# Reading the interface of a minibinder with a PilT domain

The starting design is a 63-residue, three-helix minibinder set against a PilT domain protein from Granulicella tundricola. All structures here are computed, and every verdict on binding rests on a prediction of the interface, not on a measurement.

Target: MDLLLDSHPMLWSMYEPERLSPSVASLIFDRTNRLFASLGSIMDISHKAAFHKLPLVGSNVYKLLEQLRKYDCTILPITQPDVLAATALPLIHGDPFDRLYIAQAQRHRLTILTKDEHMKKYDVQTIW

Starting binder: MLSLKEQKKVLKEFFKIAKKEDPEYAKVADKVIKKFEKIDDKNDDDAFVKLLDAYIEVVEENK

Predicted starting complex, target first:
């Protein structure tokens, strides 16, 4: 299964794995699944951490990058087609990074691993 | 992988859009765009780190 990690499961898998349900944890740690993360997610995490909206264990987003690489997680750059597709999506979700994730998932045929119910309103597969 | 030059261009465009759509990102978007312009892009070494450094610096300065 090709999984795009939302910000929360990305952080929880690295720092607070007890917050993952058993089914979500099994998806992340199953080596037969391919894990993807967006550069946009990492920037969004950095933004939220700076404004004290997200607790980060270890205080450094660079440790997050290192951990993602250790788990063979592919970090997707943001491409011009991704931005164009994101701007065409409905403004159901106010966070521009979330529409970017959805556009990347659609373009790369990824299932988004997310708890966010607003993402289910878009034409994208989600799992939690 | 996209070159760092291409990633800078695309991200600047993304933050111009985010500026218009979300007041929280409007606070930092112009400064982020200016910071991205200054990134040395003569090679693609550590492109993600260079982009994240620039973004984090702006966000930390404006929290």
């Amino acid at each position: 299964m090709d999984l795009l990690l939302d910000s929360h499961p990305m952080l929880w898998s690295m720092y607070e794995p007890e917050r993952l349900s058993p089914s979500v944890a099994s998806l992340i740690f199953d080596r037969t699944n391919r894990l993807f993360a967006s550069l946009g997610s990492i920037m969004d995490i950095s933004h939220k951490a700076a404004f004290h909206k997200l607790p980060l264990v270890g205080s450094n987003v660079y440790k997050l990058l290192e951990q993602l690489r250790k788990y063979d997680c592919t970090i997707l750059p943001i491409t011009q087609p991704d931005v164009l597709a994101a701007t065409a999506l409905p403004l159901i979700h106010g966070d521009p990074f979330d529409r970017l994730y959805i556009a990347q998932a659609q373009r790369h045929r990824l299932t988004i691993l997310t708890k966010d119910e607003h993402m289910k309103k878009y034409d994208v597969q989600t799992i939690w | 992988m996209l070159s760092l030059k291409e990633q800078k261009k695309v991200l600047k465009e993304f933050f111009k859009i985010a500026k218009k759509e979300d007041p929280e990102y409007a606070k930092v978007a112009d400064k982020v765009i200016k910071k991205f312009e200054k990134i040395d892009d003569k090679n693609d070494d550590d492109a993600f780190v260079k982009l994240l450094d620039a973004y984090i610096e702006v966000v930390e300065e404006n929290k």

Helix 1 of the binder runs past target I78, T79 and Q80 and places F14 and F15 against a nonpolar patch around target F97. Helix 2 brings E24 and Y25 to target H47. Helix 3 lies along the target's helical surface from L39 to F51 and also reaches target Y62 and L65. Each mutant adds one substitution to the working design, meaning the best design so far, and is compared with it.

## Contacts across the three helices

F14M changes a helix 1 phenylalanine that rests against target V83, P96, F97 and L100. The mutant comes out behind in the prediction. Methionine reaches the same residues, so the difference probably lies in the quality of the fit: a flexible chain may fill this patch less well than a flat, rigid ring. F14 stays.

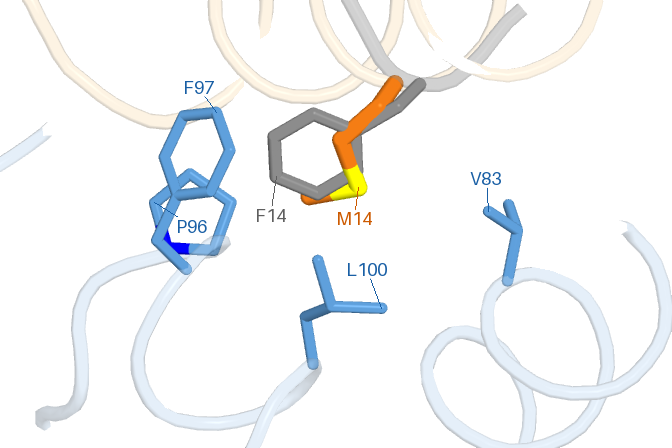
F14M beside target V83, P96, F97 and L100, with the old side chain in gray, the new one in orange and target residues in blue. Throughout, dashed lines are the polar contacts of just the one model drawn; the text counts only contacts that most of the models share.

On helix 3, D53 lies against target Y62 and forms a hydrogen bond with it. With D53E, predicted binding is about the same. The longer glutamate gives up Y62 and touches target V61 instead, which suggests that the hydrogen bond is dispensable or that the new contact offsets it. The working design keeps D53.

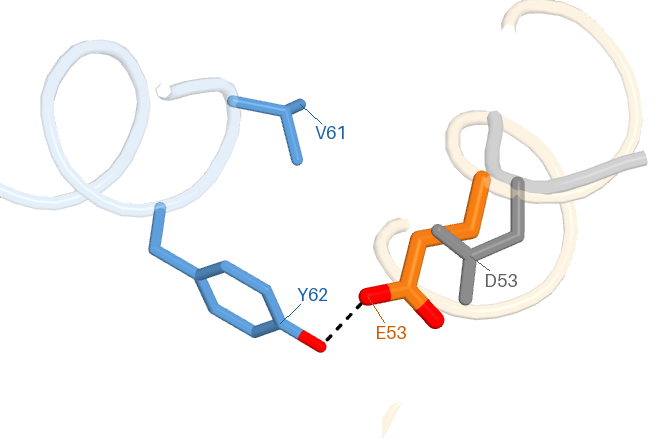
D53E with target V61 and Y62.

F36P puts proline into helix 2, where the phenylalanine only grazes target M43. The predicted effect is strongly negative, and the mutant cannot be placed on the target with confidence. So faint a contact is unlikely to account for this. Proline lacks the backbone NH needed for helical hydrogen bonding, and it probably disrupts the binder's own structure. The substitution is dropped.

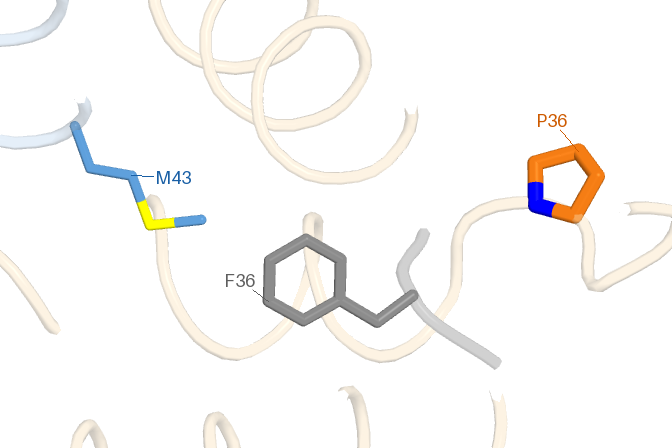
F36P, laid onto the earlier design's pose, with target M43.

Y55H replaces a helix 3 tyrosine that leans on target M43 and H47 and hydrogen-bonds to H47. Predicted binding is stronger. Histidine keeps the M43 contact but leaves H47, while binder F36 settles against M43 and binder E24 meets target H52. A smaller ring may let the neighbouring side chains seat more comfortably, although helix 1 also loses some contact. This mutant becomes the working design.

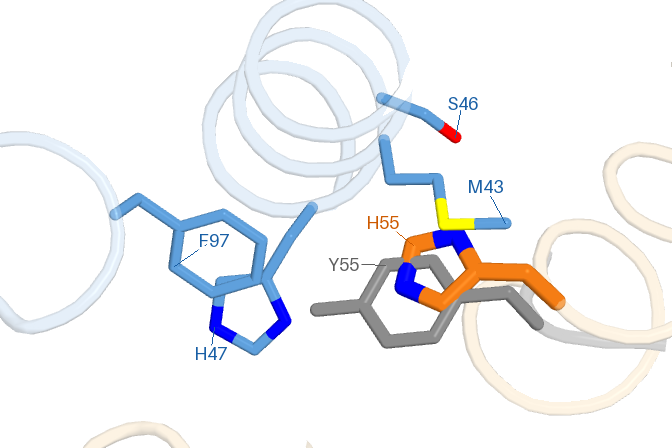
Y55H with target M43, S46, H47 and F97.

## The helix 1 patch and the far end of helix 3

F14M is now made alongside H55, with the phenylalanine still touching target V83, P96, F97 and L100. Here too the predicted effect is negative. Methionine loses V83 this time, but the earlier mutant kept that contact and also fell behind. A preference for the ring's shape is the likelier explanation for both, and F14 is retained.

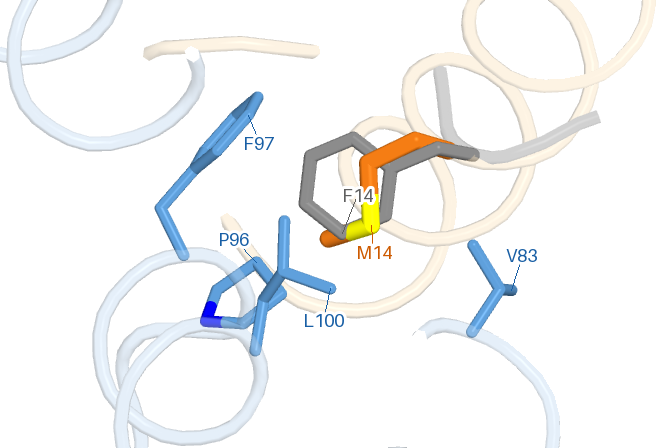
F14M in the H55 background, with target V83, P96, F97 and L100.

Near the end of helix 3, N62 makes only glancing contact with target F51. N62D comes out behind in the prediction and is set aside. Aspartate brushes F51 just as lightly, so the local contacts do not explain the result. One possibility is that a negative charge is unwelcome at the C-terminal end of a helix, particularly after binder E60 and E61.

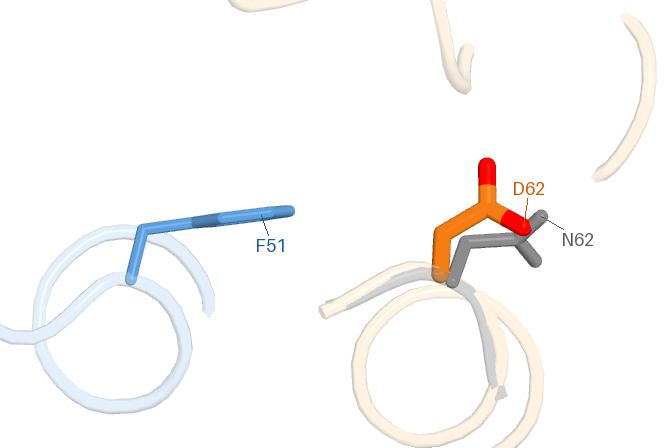
N62D with target F51.

I56S puts a small polar residue in place of a helix 3 isoleucine that sits against target V61 and Y62. The prediction hardly moves. Serine loses those contacts and only skims target S46, while binder V49 picks up Y62. Either the neighbour compensates or the isoleucine contributes less than its position suggests. I56 remains in the working design.

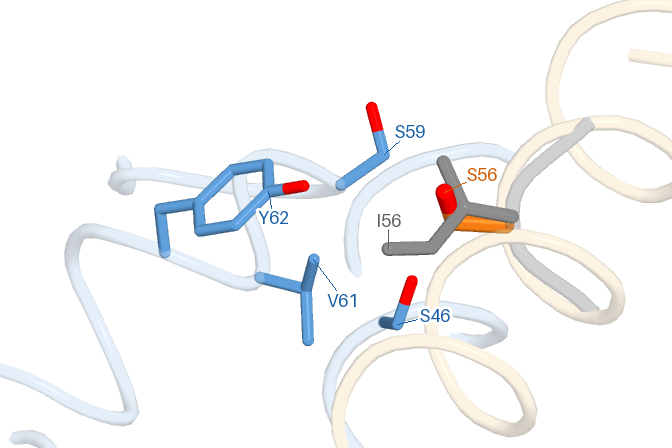
I56S with target S46, S59, V61 and Y62.

Back on helix 1, F14D exchanges the ring lying on target V83, P96, F97 and L100 for a carboxylate. Predicted binding is far weaker, and no reliable bound arrangement emerges. Aspartate is too short to cover the patch, and burying its charge among nonpolar groups would probably cost a great deal of hydration energy. The working design keeps its phenylalanine.

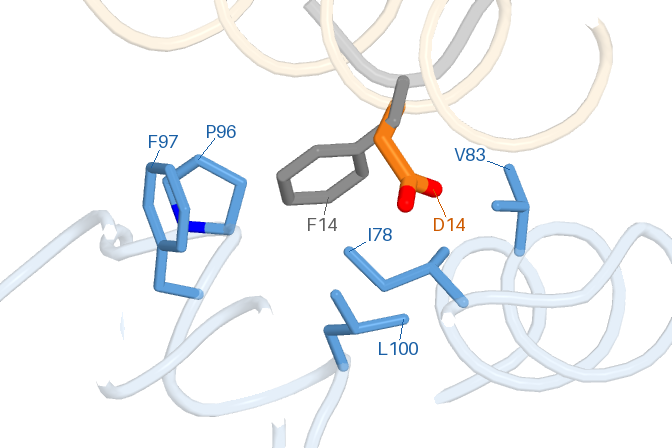
F14D, laid onto the earlier design's pose, with target I78, V83, P96, F97 and L100.

I56T revisits the isoleucine next to target V61 and Y62, this time preserving its branched shape. The predicted effect is neutral, and the substitution is not adopted. Threonine makes only faint contact with target S46 and V61. Taken together, serine and threonine suggest that position 56 does not need a large hydrophobic side chain.

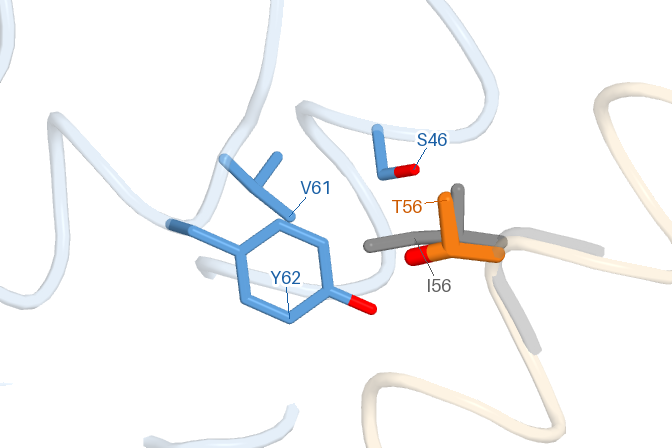
I56T with target S46, V61 and Y62.

## The margins of the interface

In the working design, F36 on helix 2 rests on target M43. The F36I mutant comes out ahead in the prediction and is carried forward. Isoleucine has no lasting contact with the target, but binder A18 regains target P96, and binder E24 trades target H52 for a backbone hydrogen bond with H47 and a salt bridge to K53. The benefit is probably indirect, perhaps through the way the binder's helices fit together. Both substitutions at position 36 suggest that it matters mainly for the binder's fold.

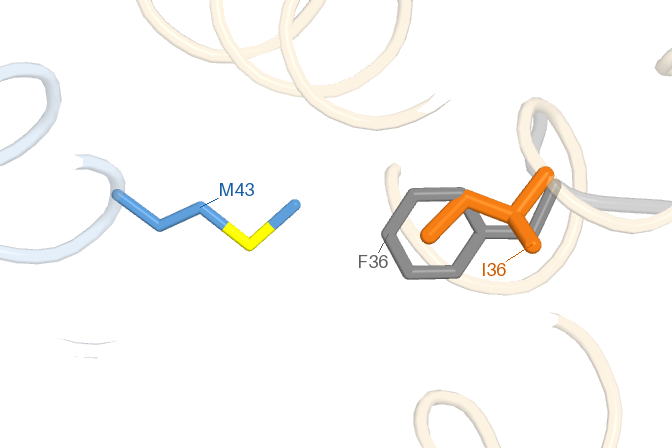
F36I with target M43.

L2P alters the N-terminal loop, where leucine touches target T79. Predicted binding is essentially unchanged, so L2 stays. The proline moves to target P77, as does binder M1. Unlike position 36, this site has no helix to interrupt, which probably explains why proline is tolerated.

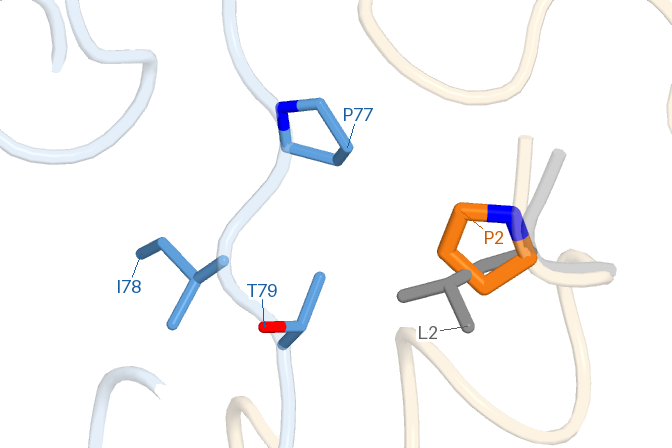
L2P with target P77, I78 and T79.

## The contact face of helix 3

V59A trims a valine that sits against target H47 and A50. The mutant falls far behind in the prediction and is discarded. Alanine retains H47 but no longer reaches A50, and binder V28 loses its contact with target F51. The valine's branched side chain appears to fill a space that keeps this end of the binder seated, and new contacts from binder L52 and H55 do not make up for it.

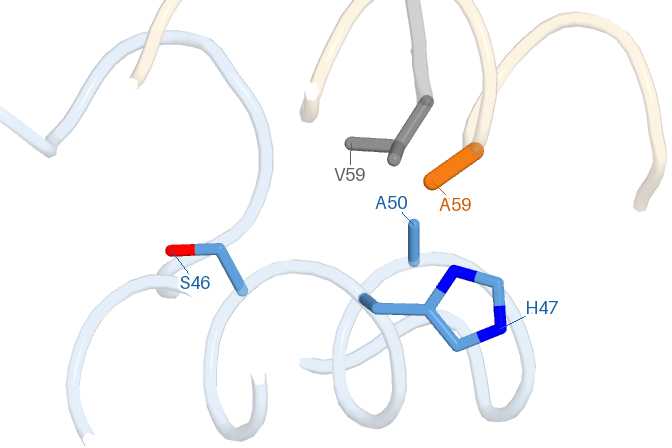
V59A with target S46, H47 and A50.

L52F enlarges a leucine that, in the current working design, contacts target I42. Predicted binding is much weaker. The phenylalanine actually touches more of the target, reaching I42, M43, V61, Y62 and L65, but binder I56 loses target V61 and binder A18 loses target P96. The ring may be too bulky for this hollow and so shift the rest of the binder. A longer list of neighbours need not mean a better fit, and L52 is kept.

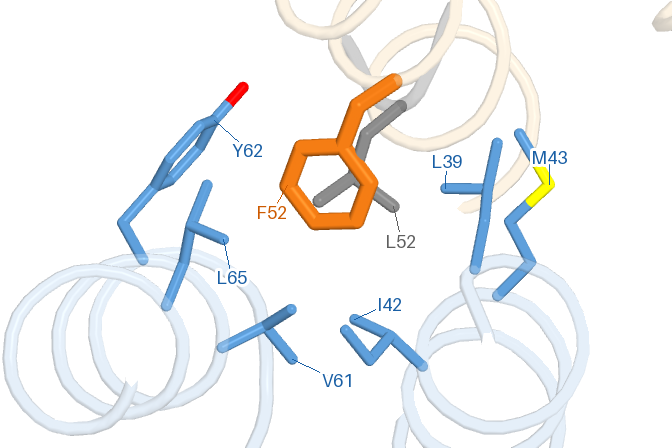
L52F with target L39, I42, M43, V61, Y62 and L65.

Earlier in helix 3, F48 lies against target L39, and F48N swaps it for a small polar amide. The predicted effect is positive. Asparagine barely reaches target L39 and I75, and the salt bridge from binder E24 to target K53 disappears, so the contacts offer no clear explanation. The ring may have been awkward to accommodate at this edge, where an amide can face water. N48 joins the working design.

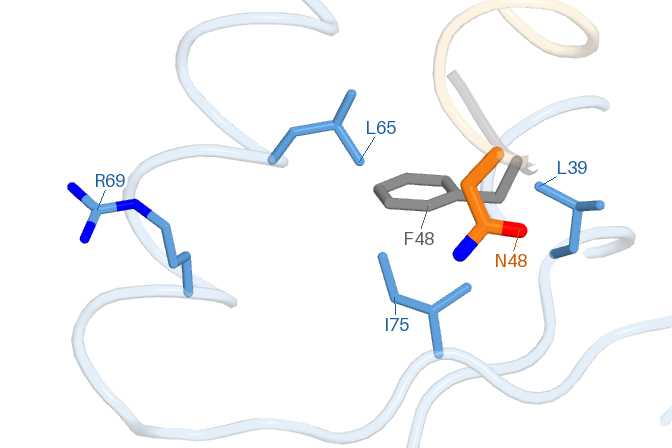
F48N with target L39, L65, R69 and I75.

## Around target P96 and M43

D22, in the loop after helix 1, touches target P96 and sits close to the like charge of target D95. Lengthening it with D22E gives weaker predicted binding. Glutamate keeps both the P96 contact and the unfavourable charge pairing, so neither accounts for the difference. Aspartate often stabilizes the start of a helix, and the longer side chain may do that less well for helix 2. D22 is retained.

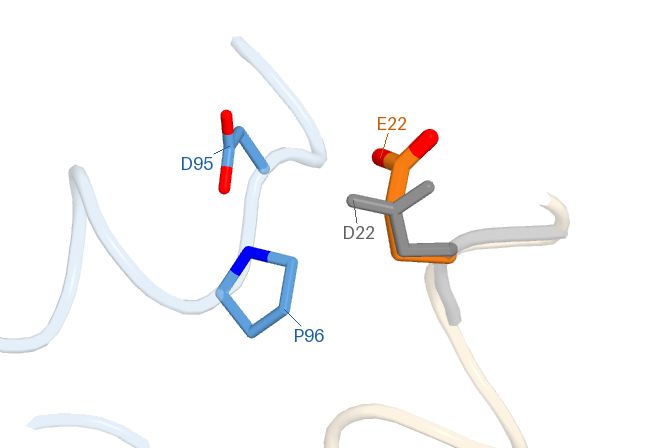
D22E with target D95 and P96.

L51S changes a helix 3 leucine that only brushes target L39 and M43. The predicted effect is large and negative. Serine keeps a faint contact with M43, but farther away binder L2, V10 and L11 lose contacts with target T79, I78 and M43, respectively. The leucine probably supports the binder's core and holds helix 1 in position, a job that a small polar side chain would do poorly. The substitution is not kept.

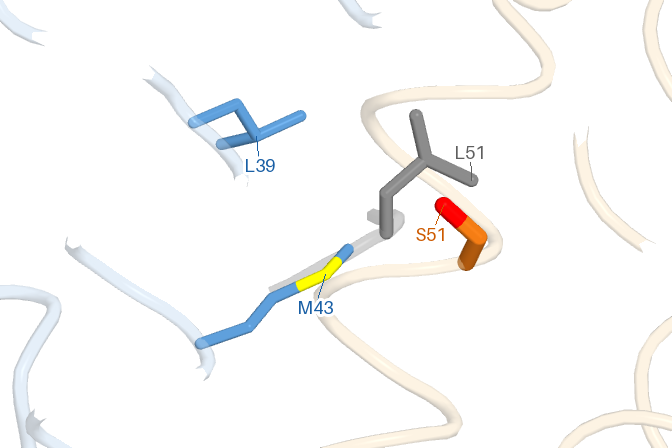
L51S with target L39 and M43.

## What the target asks of a binder

The best design overall carries Y55H, F36I and F48N. It comes out far ahead of the starting design in the prediction, and its interface is modelled with confidence.

Final binder: MLSLKEQKKVLKEFFKIAKKEDPEYAKVADKVIKKIEKIDDKNDDDANVKLLDAHIEVVEENK

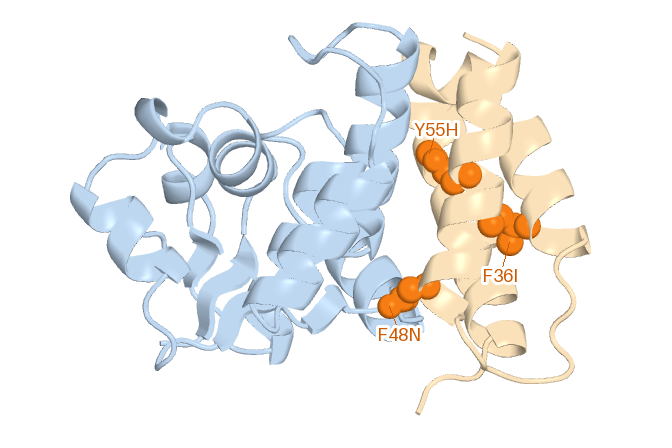
The whole final complex, with the target in pale blue, the binder in pale orange and the side chains that differ from the start as orange spheres.

The predictions favor a nonpolar interface with carefully sized side chains. On helix 1, they prefer phenylalanine at position 14, against target V83, P96, F97 and L100. On helix 3, they prefer leucine at 52, among target L39, I42, M43 and L65, and valine at 59, against target H47 and A50. Binder V10, L11, F15 and Y25 extend this surface, and binder E21 pairs with target R99, although none of these positions is tested by substitution.

Around those contacts, the predictions favor replacing some large aromatic rings: histidine at 55, beside target M43 and S46, asparagine at 48, and isoleucine at 36. They also favor keeping leucine at 51, probably to support the fold. Positions 2, 53 and 56 tolerate the alternatives tried.

The changes to avoid, as far as these predictions go, are a flexible or charged side chain at 14, extra bulk at 52, a smaller side chain at 59, a small polar one at 51, and proline within helix 2. Even the conservative-looking D22E and N62D are predicted to weaken binding.